Substitutions in a minibinder designed against RhaS

The target was the L-rhamnose operon regulatory protein RhaS from Eubacteriales.

Target sequence: MYAQQMILLNLELFLLTLRREREEKADDSKRFELTEETAHLKSSRLIQVVHYMQEHVQEQIDMNTLCDVFYMSRSTLQHLFHKEFGCGPMGYFSRMKIRRAREMMREENCNITEIAARLSYGSVQYFSRQFKKEMGMSPMEYLSSVKGITQALR

Starting binder sequence: SLFAGFNPASFTPKEMATYRLAQAAFAEFLSLAAELQRRRRRRRGGGDDDDDDVDDALLERAERAAIRLLRYGFRLNFP

Predicted starting complex, target first:
Amino acid sequence: MYAQQMILLNLELFLLTLRREREEKADDSKRFELTEETAHLKSSRLIQVVHYMQEHVQEQIDMNTLCDVFYMSRSTLQHLFHKEFGCGPMGYFSRMKIRRAREMMREENCNITEIAARLSYGSVQYFSRQFKKEMGMSPMEYLSSVKGITQALR
Amino acid sequence: SLFAGFNPASFTPKEMATYRLAQAAFAEFLSLAAELQRRRRRRRGGGDDDDDDVDDALLERAERAAIRLLRYGFRLNFP
Repeated sequence: MYAQQMILLNLELFLLTLRREREEKADDSKRFELTEETAHLKSSRLIQVVHYMQEHVQEQIDMNTLCDVFYMSRSTLQHLFHKEFGCGPMGYFSRMKIRRAREMMREENCNITEIAARLSYGSVQYFSRQFKKEMGMSPMEYLSSVKGITQALR
Repeated sequence: SLFAGFNPASFTPKEMATYRLAQAAFAEFLSLAAELQRRRRRRRGGGDDDDDDVDDALLERAERAAIRLLRYGFRLNFP
């Protein structure tokens, strides 16, 4: 069960370790701004946000949470994610959840209701709409294709 | 494979190009990480300020390679 996510998580943990060795431990509550002086830090910040998202993929995260945890403005976060991924941070996180849902459907014995609950969607209906938007098919259709109709109807 | 759940034999030319860019980014990251690890061990025996500048440059390159890997993986999952 080697997934792209596990490889990326290991890479991100390694980078955080190396970066931490070179950073000062100062508790800096100053908001991160993308300037000429901080441009060299943008990759490190983006990796940290993605790592946090991966570690919290089964939770609800909003823009305020990301801004508070990383001391970043909404506009800076939007800019960094749009530049690198073509979508905002919440769009990236939503797709990360959809990717995790696909893994659960392939590798675990979960029904659609359980998956929506474990990924902290507010309802099965909302999960299904988001899944269909990203995958082009409903979660039921996808689960049937990978596990068979009996599992999907459970 | 590096991207579990994909079948490269069925990739379109665009998907195959993205896949090869992801492989290249991953290889670059691993090479830079190995070099940084090796230099970290040598620094425990003593180093100077010029070594710090080289290490900073290598780390920045490794971070950019990791970002490219994240980007290409994202494109393969959500084209």

All structures and effects on binding described here came from computation rather than experiment.

In round 1, F78→S in the binder's C-terminal loop was far inferior by the score. The phenylalanine had packed against target R95, I98 and E134, whereas serine only hydrogen-bonded to R95. Neighbouring binder residues gained contacts, but these apparently could not replace a broad nonpolar ring.

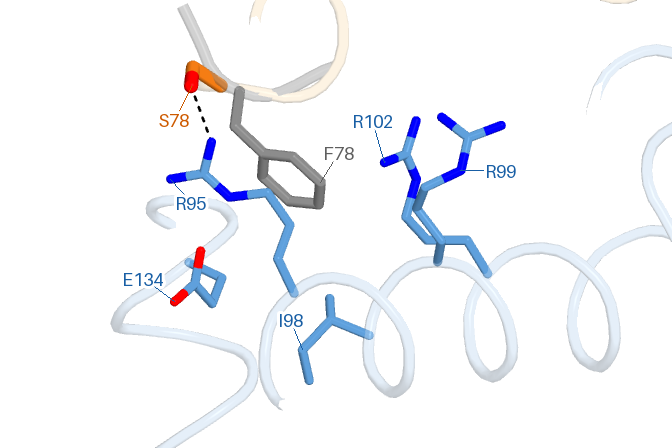
F78→S is shown with the old side chain in gray, the new in orange, and target R95, I98, R99, R102 and E134 in blue. Dashes in these pictures mark polar contacts in a single prediction; the discussion ignores those that don't recur across predictions.

Round 2 tested R71→E in the binder's second helix, which was expected to reduce affinity greatly. The arginine had rested on target F85 and formed a salt bridge with E84. The variant could not be placed reliably, plausibly because the charge reversal turned attraction to E84 into repulsion.

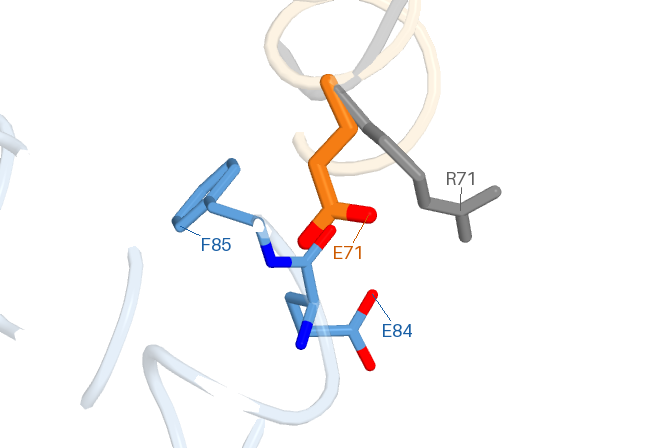
R71→E is overlaid on the earlier pose beside target E84 and F85.

L59→M, in the same helix, proved inferior by the score in round 3. Both side chains packed against target L18 and R19, and small changes elsewhere offered no clear explanation. The more flexible methionine may have cost more to hold in place.

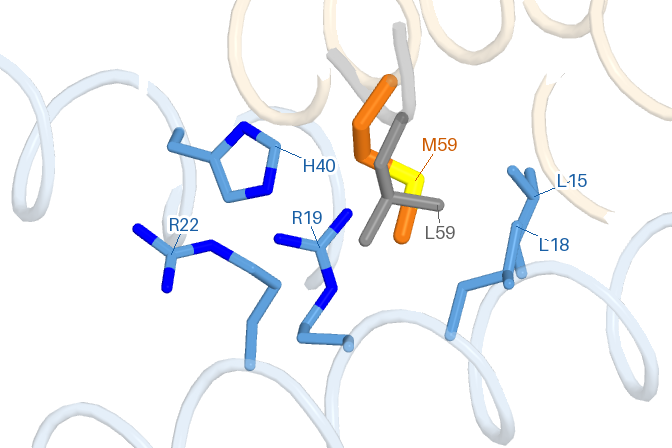
L59→M is shown among target L15, L18, R19, R22 and H40.

Round 4 combined F3→T, A33→V and A62→I, with a large predicted reduction in affinity. Binder A33, in the first helix, had packed against target F14, while F3 only grazed Q4 and A62 grazed L15. No dependable binding mode emerged. Branched side chains may have crowded the alanine sites, although no substitution was isolated.

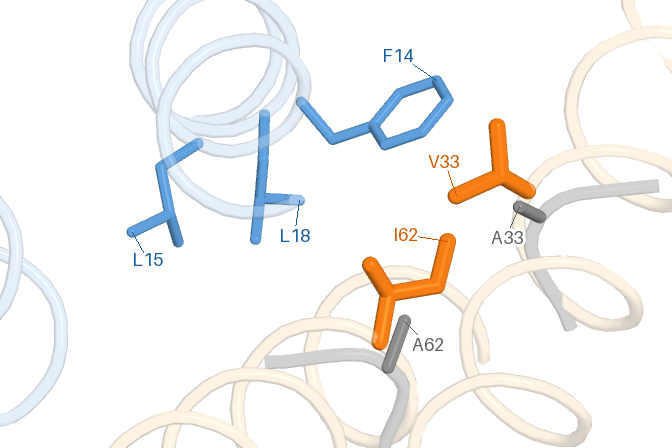
A33→V and A62→I are shown near target F14, L15 and L18.

In round 5, L70→T left the binder far inferior by the score. This second-helix leucine had contacted a hydrophobic patch formed by target L8, V50 and F85. Threonine is shorter and more polar, so it probably filled the site poorly, and the modelled complex became uncertain.

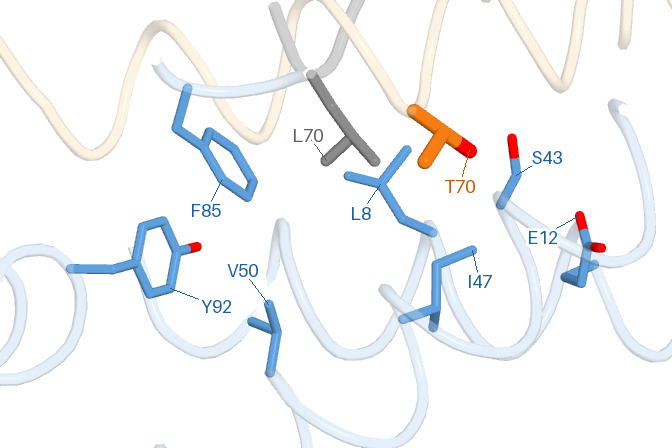
L70→T is shown with nearby target residues, including L8, V50 and F85.

F3→H, R71→H and F78→E together were expected to reduce affinity sharply in round 6. The variant had no well-defined position on the target. Mostly neutral histidine would be unlikely to preserve the salt bridge to target E84, and glutamate put a negative charge where the ring had met I98 and E134. Their separate effects were unknown.

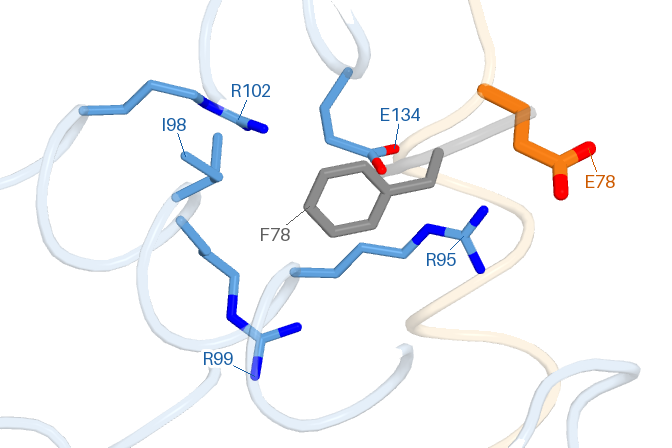
F78→E is overlaid on the earlier pose near target R95, I98 and E134.

Round 7 introduced A25→S, L70→M and F78→A, a set far inferior by the score. Binder A25 had made no consistent target contact, but the other positions supplied hydrophobic packing. Removing the F78 ring could account for the unresolved binding mode, as could reshaping the side chain facing target L8, V50 and F85.

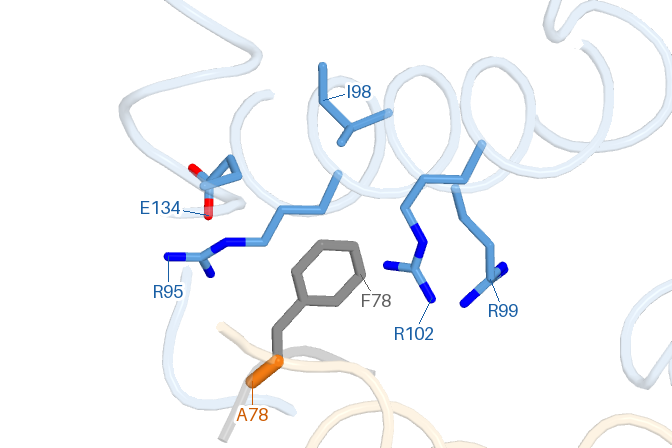
F78→A is superimposed on the earlier pose beside target R95, I98 and E134.

In round 8, F29→A, L70→F and F78→S were expected to reduce affinity substantially. Binder F29, in the first helix, had packed against target L11 and L15. The set stripped away that ring and the one at 78 while adding bulk at 70, and no credible placement resulted. Since F78→S was already costly alone, little could be concluded about the others.

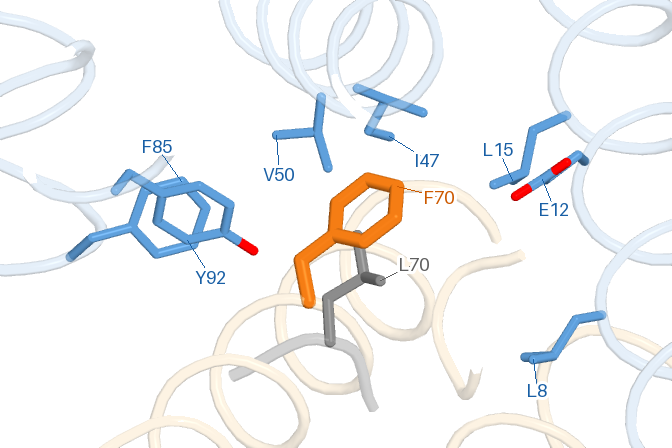
L70→F is shown among target residues including L8, I47, V50 and F85.

F29→D alone, in round 9, was much inferior by the score. No trustworthy complex was obtained, probably because a short, charged aspartate could not cover target L11 and L15 and would be costly to bury against them.

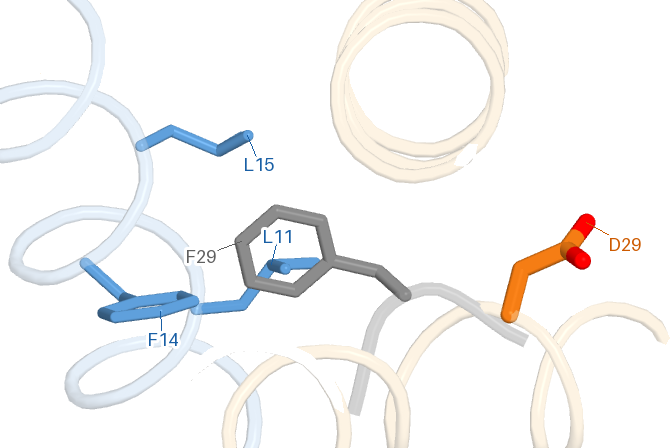
F29→D is shown beside target L11, F14 and L15.

Round 10 tested A33→I, which was expected to reduce affinity. Alanine had sat against target F14, whereas isoleucine merely brushed T17 and the binder shifted. Binder R40 gained a salt bridge to target E24 but approached the positive K25, while binder L2 and F26 lost their respective contacts with I7 and L11. The site appeared too tight for isoleucine.

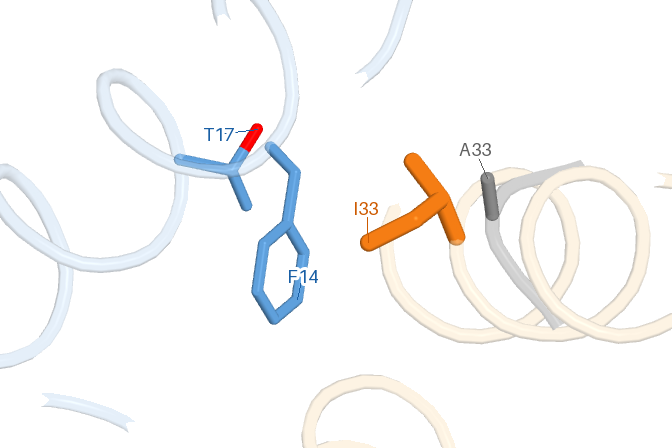
A33→I is shown with target F14 and T17.

The round 11 variant, carrying A4→T, F29→Y and R71→D, was inferior by the score by a wide margin. Its placement was unreliable. Binder A4 had only skimmed target Y2, so likelier causes were the hydroxyl introduced near L11 and L15 or the acid facing E84, consistent with round 2.

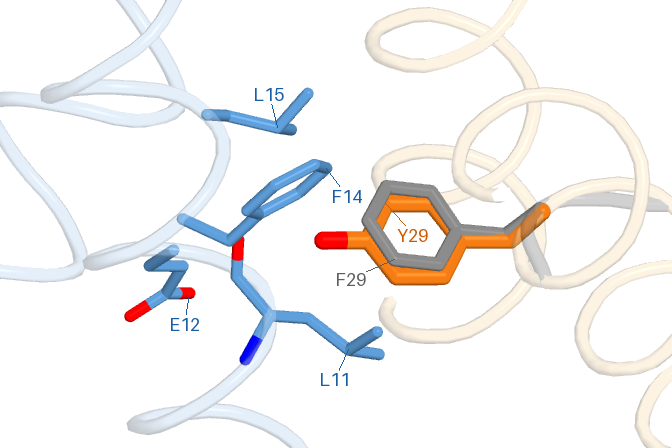
F29→Y is overlaid on the earlier pose near target L11, E12, F14 and L15.

For L36→G, D55→I and I67→M in round 12, a large reduction in affinity was predicted. Binder L36 had packed on target L18, I67 had nestled among S43, L46, I47 and E84, and D55 had scarcely reached R22. The binding mode was left undetermined. Glycine removes packing and tends to destabilize helices, but the other substitutions may have contributed.

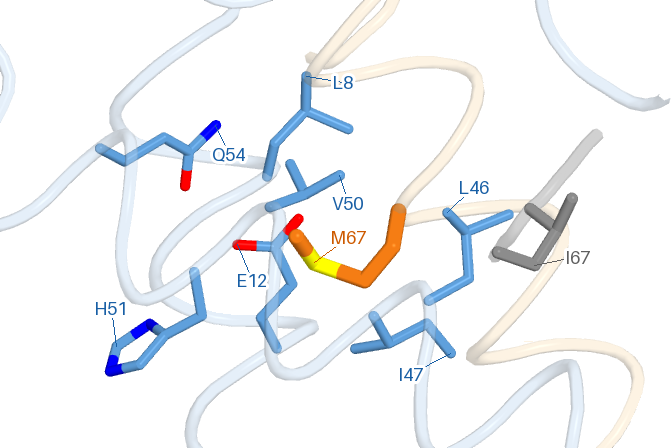
I67→M is superimposed on the earlier pose near target L46, I47 and V50.

In round 13, L69→I in the second helix was superior by the score and replaced the starting binder as the working design. Isoleucine kept leucine's contact with target L8. Binder F26 and F29 now also reached L8, and L30 met L11, while the L2–I7, F26–L11 and R40–E21 binder–target packing was lost. The branch nearer the backbone may have subtly reseated the helices.

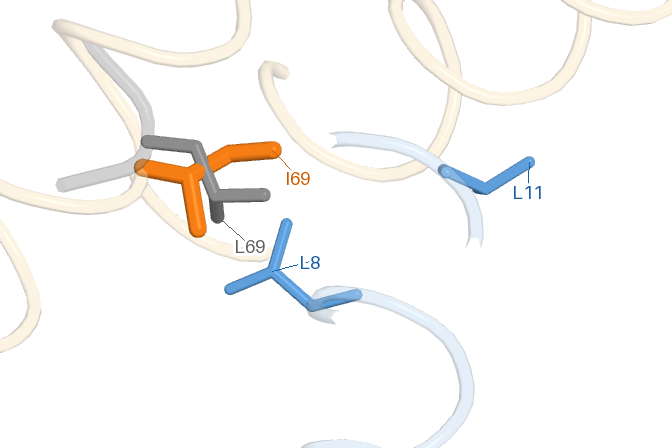
L69→I is shown beside target L8 and L11.

Round 14 added F26→V, D56→N and F78→W to the working design, and these were expected to reduce affinity markedly. Valine lost the ring's packing on target I7 and L8. Asparagine exchanged a salt bridge with R22 for a hydrogen bond and packing. Tryptophan gave up the packing on R95, I98, R99 and E134, making only a backbone hydrogen bond with R99. Any of these changes could have mattered.

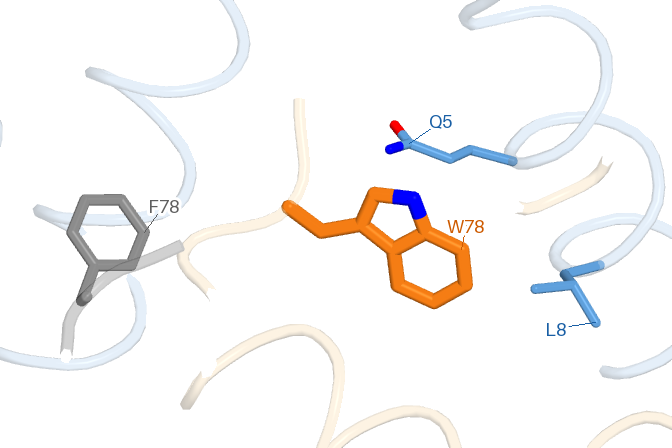
F78→W is shown with target Q5 and L8, the old binder being overlaid on the new pose.

A4→I, F26→E and F74→K, in round 15, were far inferior by the score. Binder A4 had been marginal, but F26 had covered target I7 and L8, and second-helix F74 had lain among F85, C87, Y92 and R95. No convincing complex formed in the model, possibly because charges replaced both rings, with lysine near the positive R95.

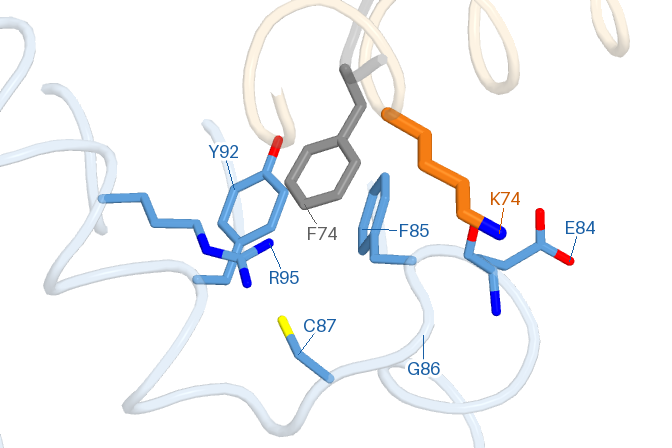
F74→K is shown with target residues including F85, C87, Y92 and R95.

In round 16, G5→Q, D55→Y and F74→Y were expected to enhance affinity, and all were carried into the working design. Glutamine in the N-terminal loop packed on target Q4, where glycine had only grazed R106. Y55 packed against R22, which aspartate had hardly reached. Y74 lost F85 but retained C87, Y92 and R95, adding a hydrogen bond to R95. Any of the three might explain the gain. The contacts acquired in round 13 disappeared, suggesting they were not essential.

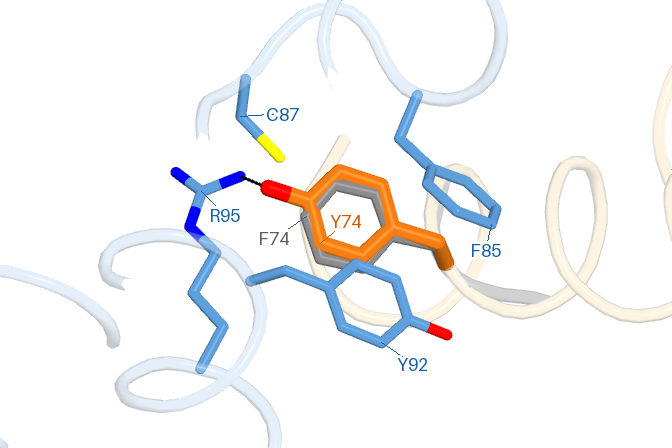
F74→Y is shown among target F85, C87, Y92 and R95.

Round 17 combined S1→G, F3→M and R40→K and was inferior to the working design by the score. Binder position 1 still only brushed target I7, and position 3 remained without a steady contact. Lysine, in the first helix, preserved arginine's packing on L18 and salt bridge to E21. The contacts therefore did not explain the decline.

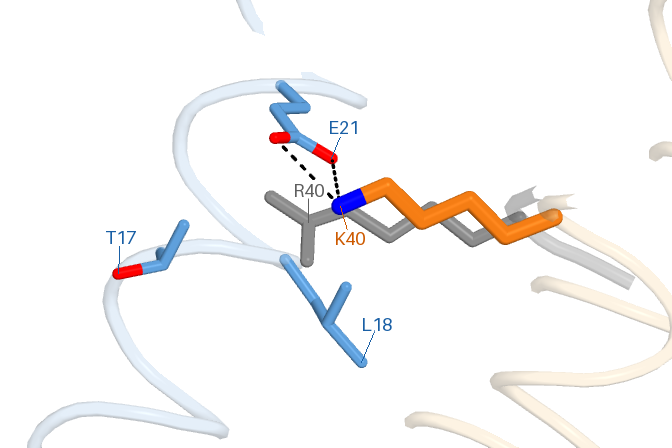
R40→K is shown beside target T17, L18 and E21.

The best design was that of round 16, carrying G5→Q, D55→Y, L69→I and F74→Y. It was far superior to the starting binder by the score, and its interface was predicted with confidence.

Final binder sequence: SLFAQFNPASFTPKEMATYRLAQAAFAEFLSLAAELQRRRRRRRGGGDDDDDDVYDALLERAERAAIRILRYGYRLNFP

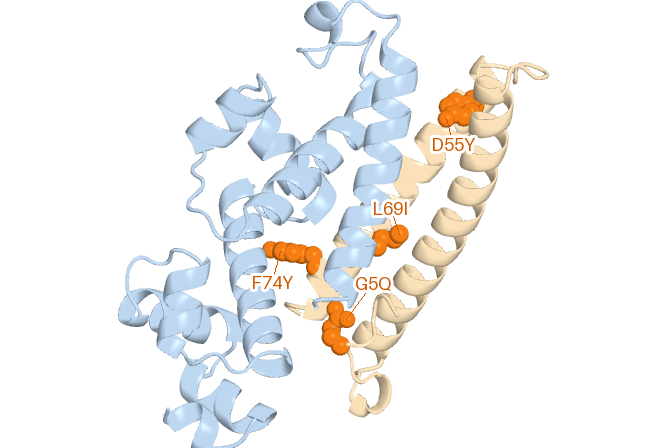
The final complex is shown with the target in pale blue, the binder in pale orange and the substituted side chains as orange spheres.

Overall, the predictions favored hydrophobic packing flanked by complementary charges. Single substitutions supported binder F29 against target L11 and L15, L70 against V50 and F85, F78 against R95 and I98, and a positive R71 opposite E84. They also favored a small residue at 33 facing target F14, leucine over methionine at 59, and isoleucine over leucine at 69.

Evidence from combined substitutions was less direct. It was consistent with keeping binder F26, L36 and I67 on their largely nonpolar target sites, R40 opposite E21 and D56 opposite R22, and with adopting Q5 beside target Q4, Y55 against R22 and Y74 near Y92 and R95. The predictions disfavored small polar or charged residues at the hydrophobic anchors, an acid facing target E84, and added bulk against F14.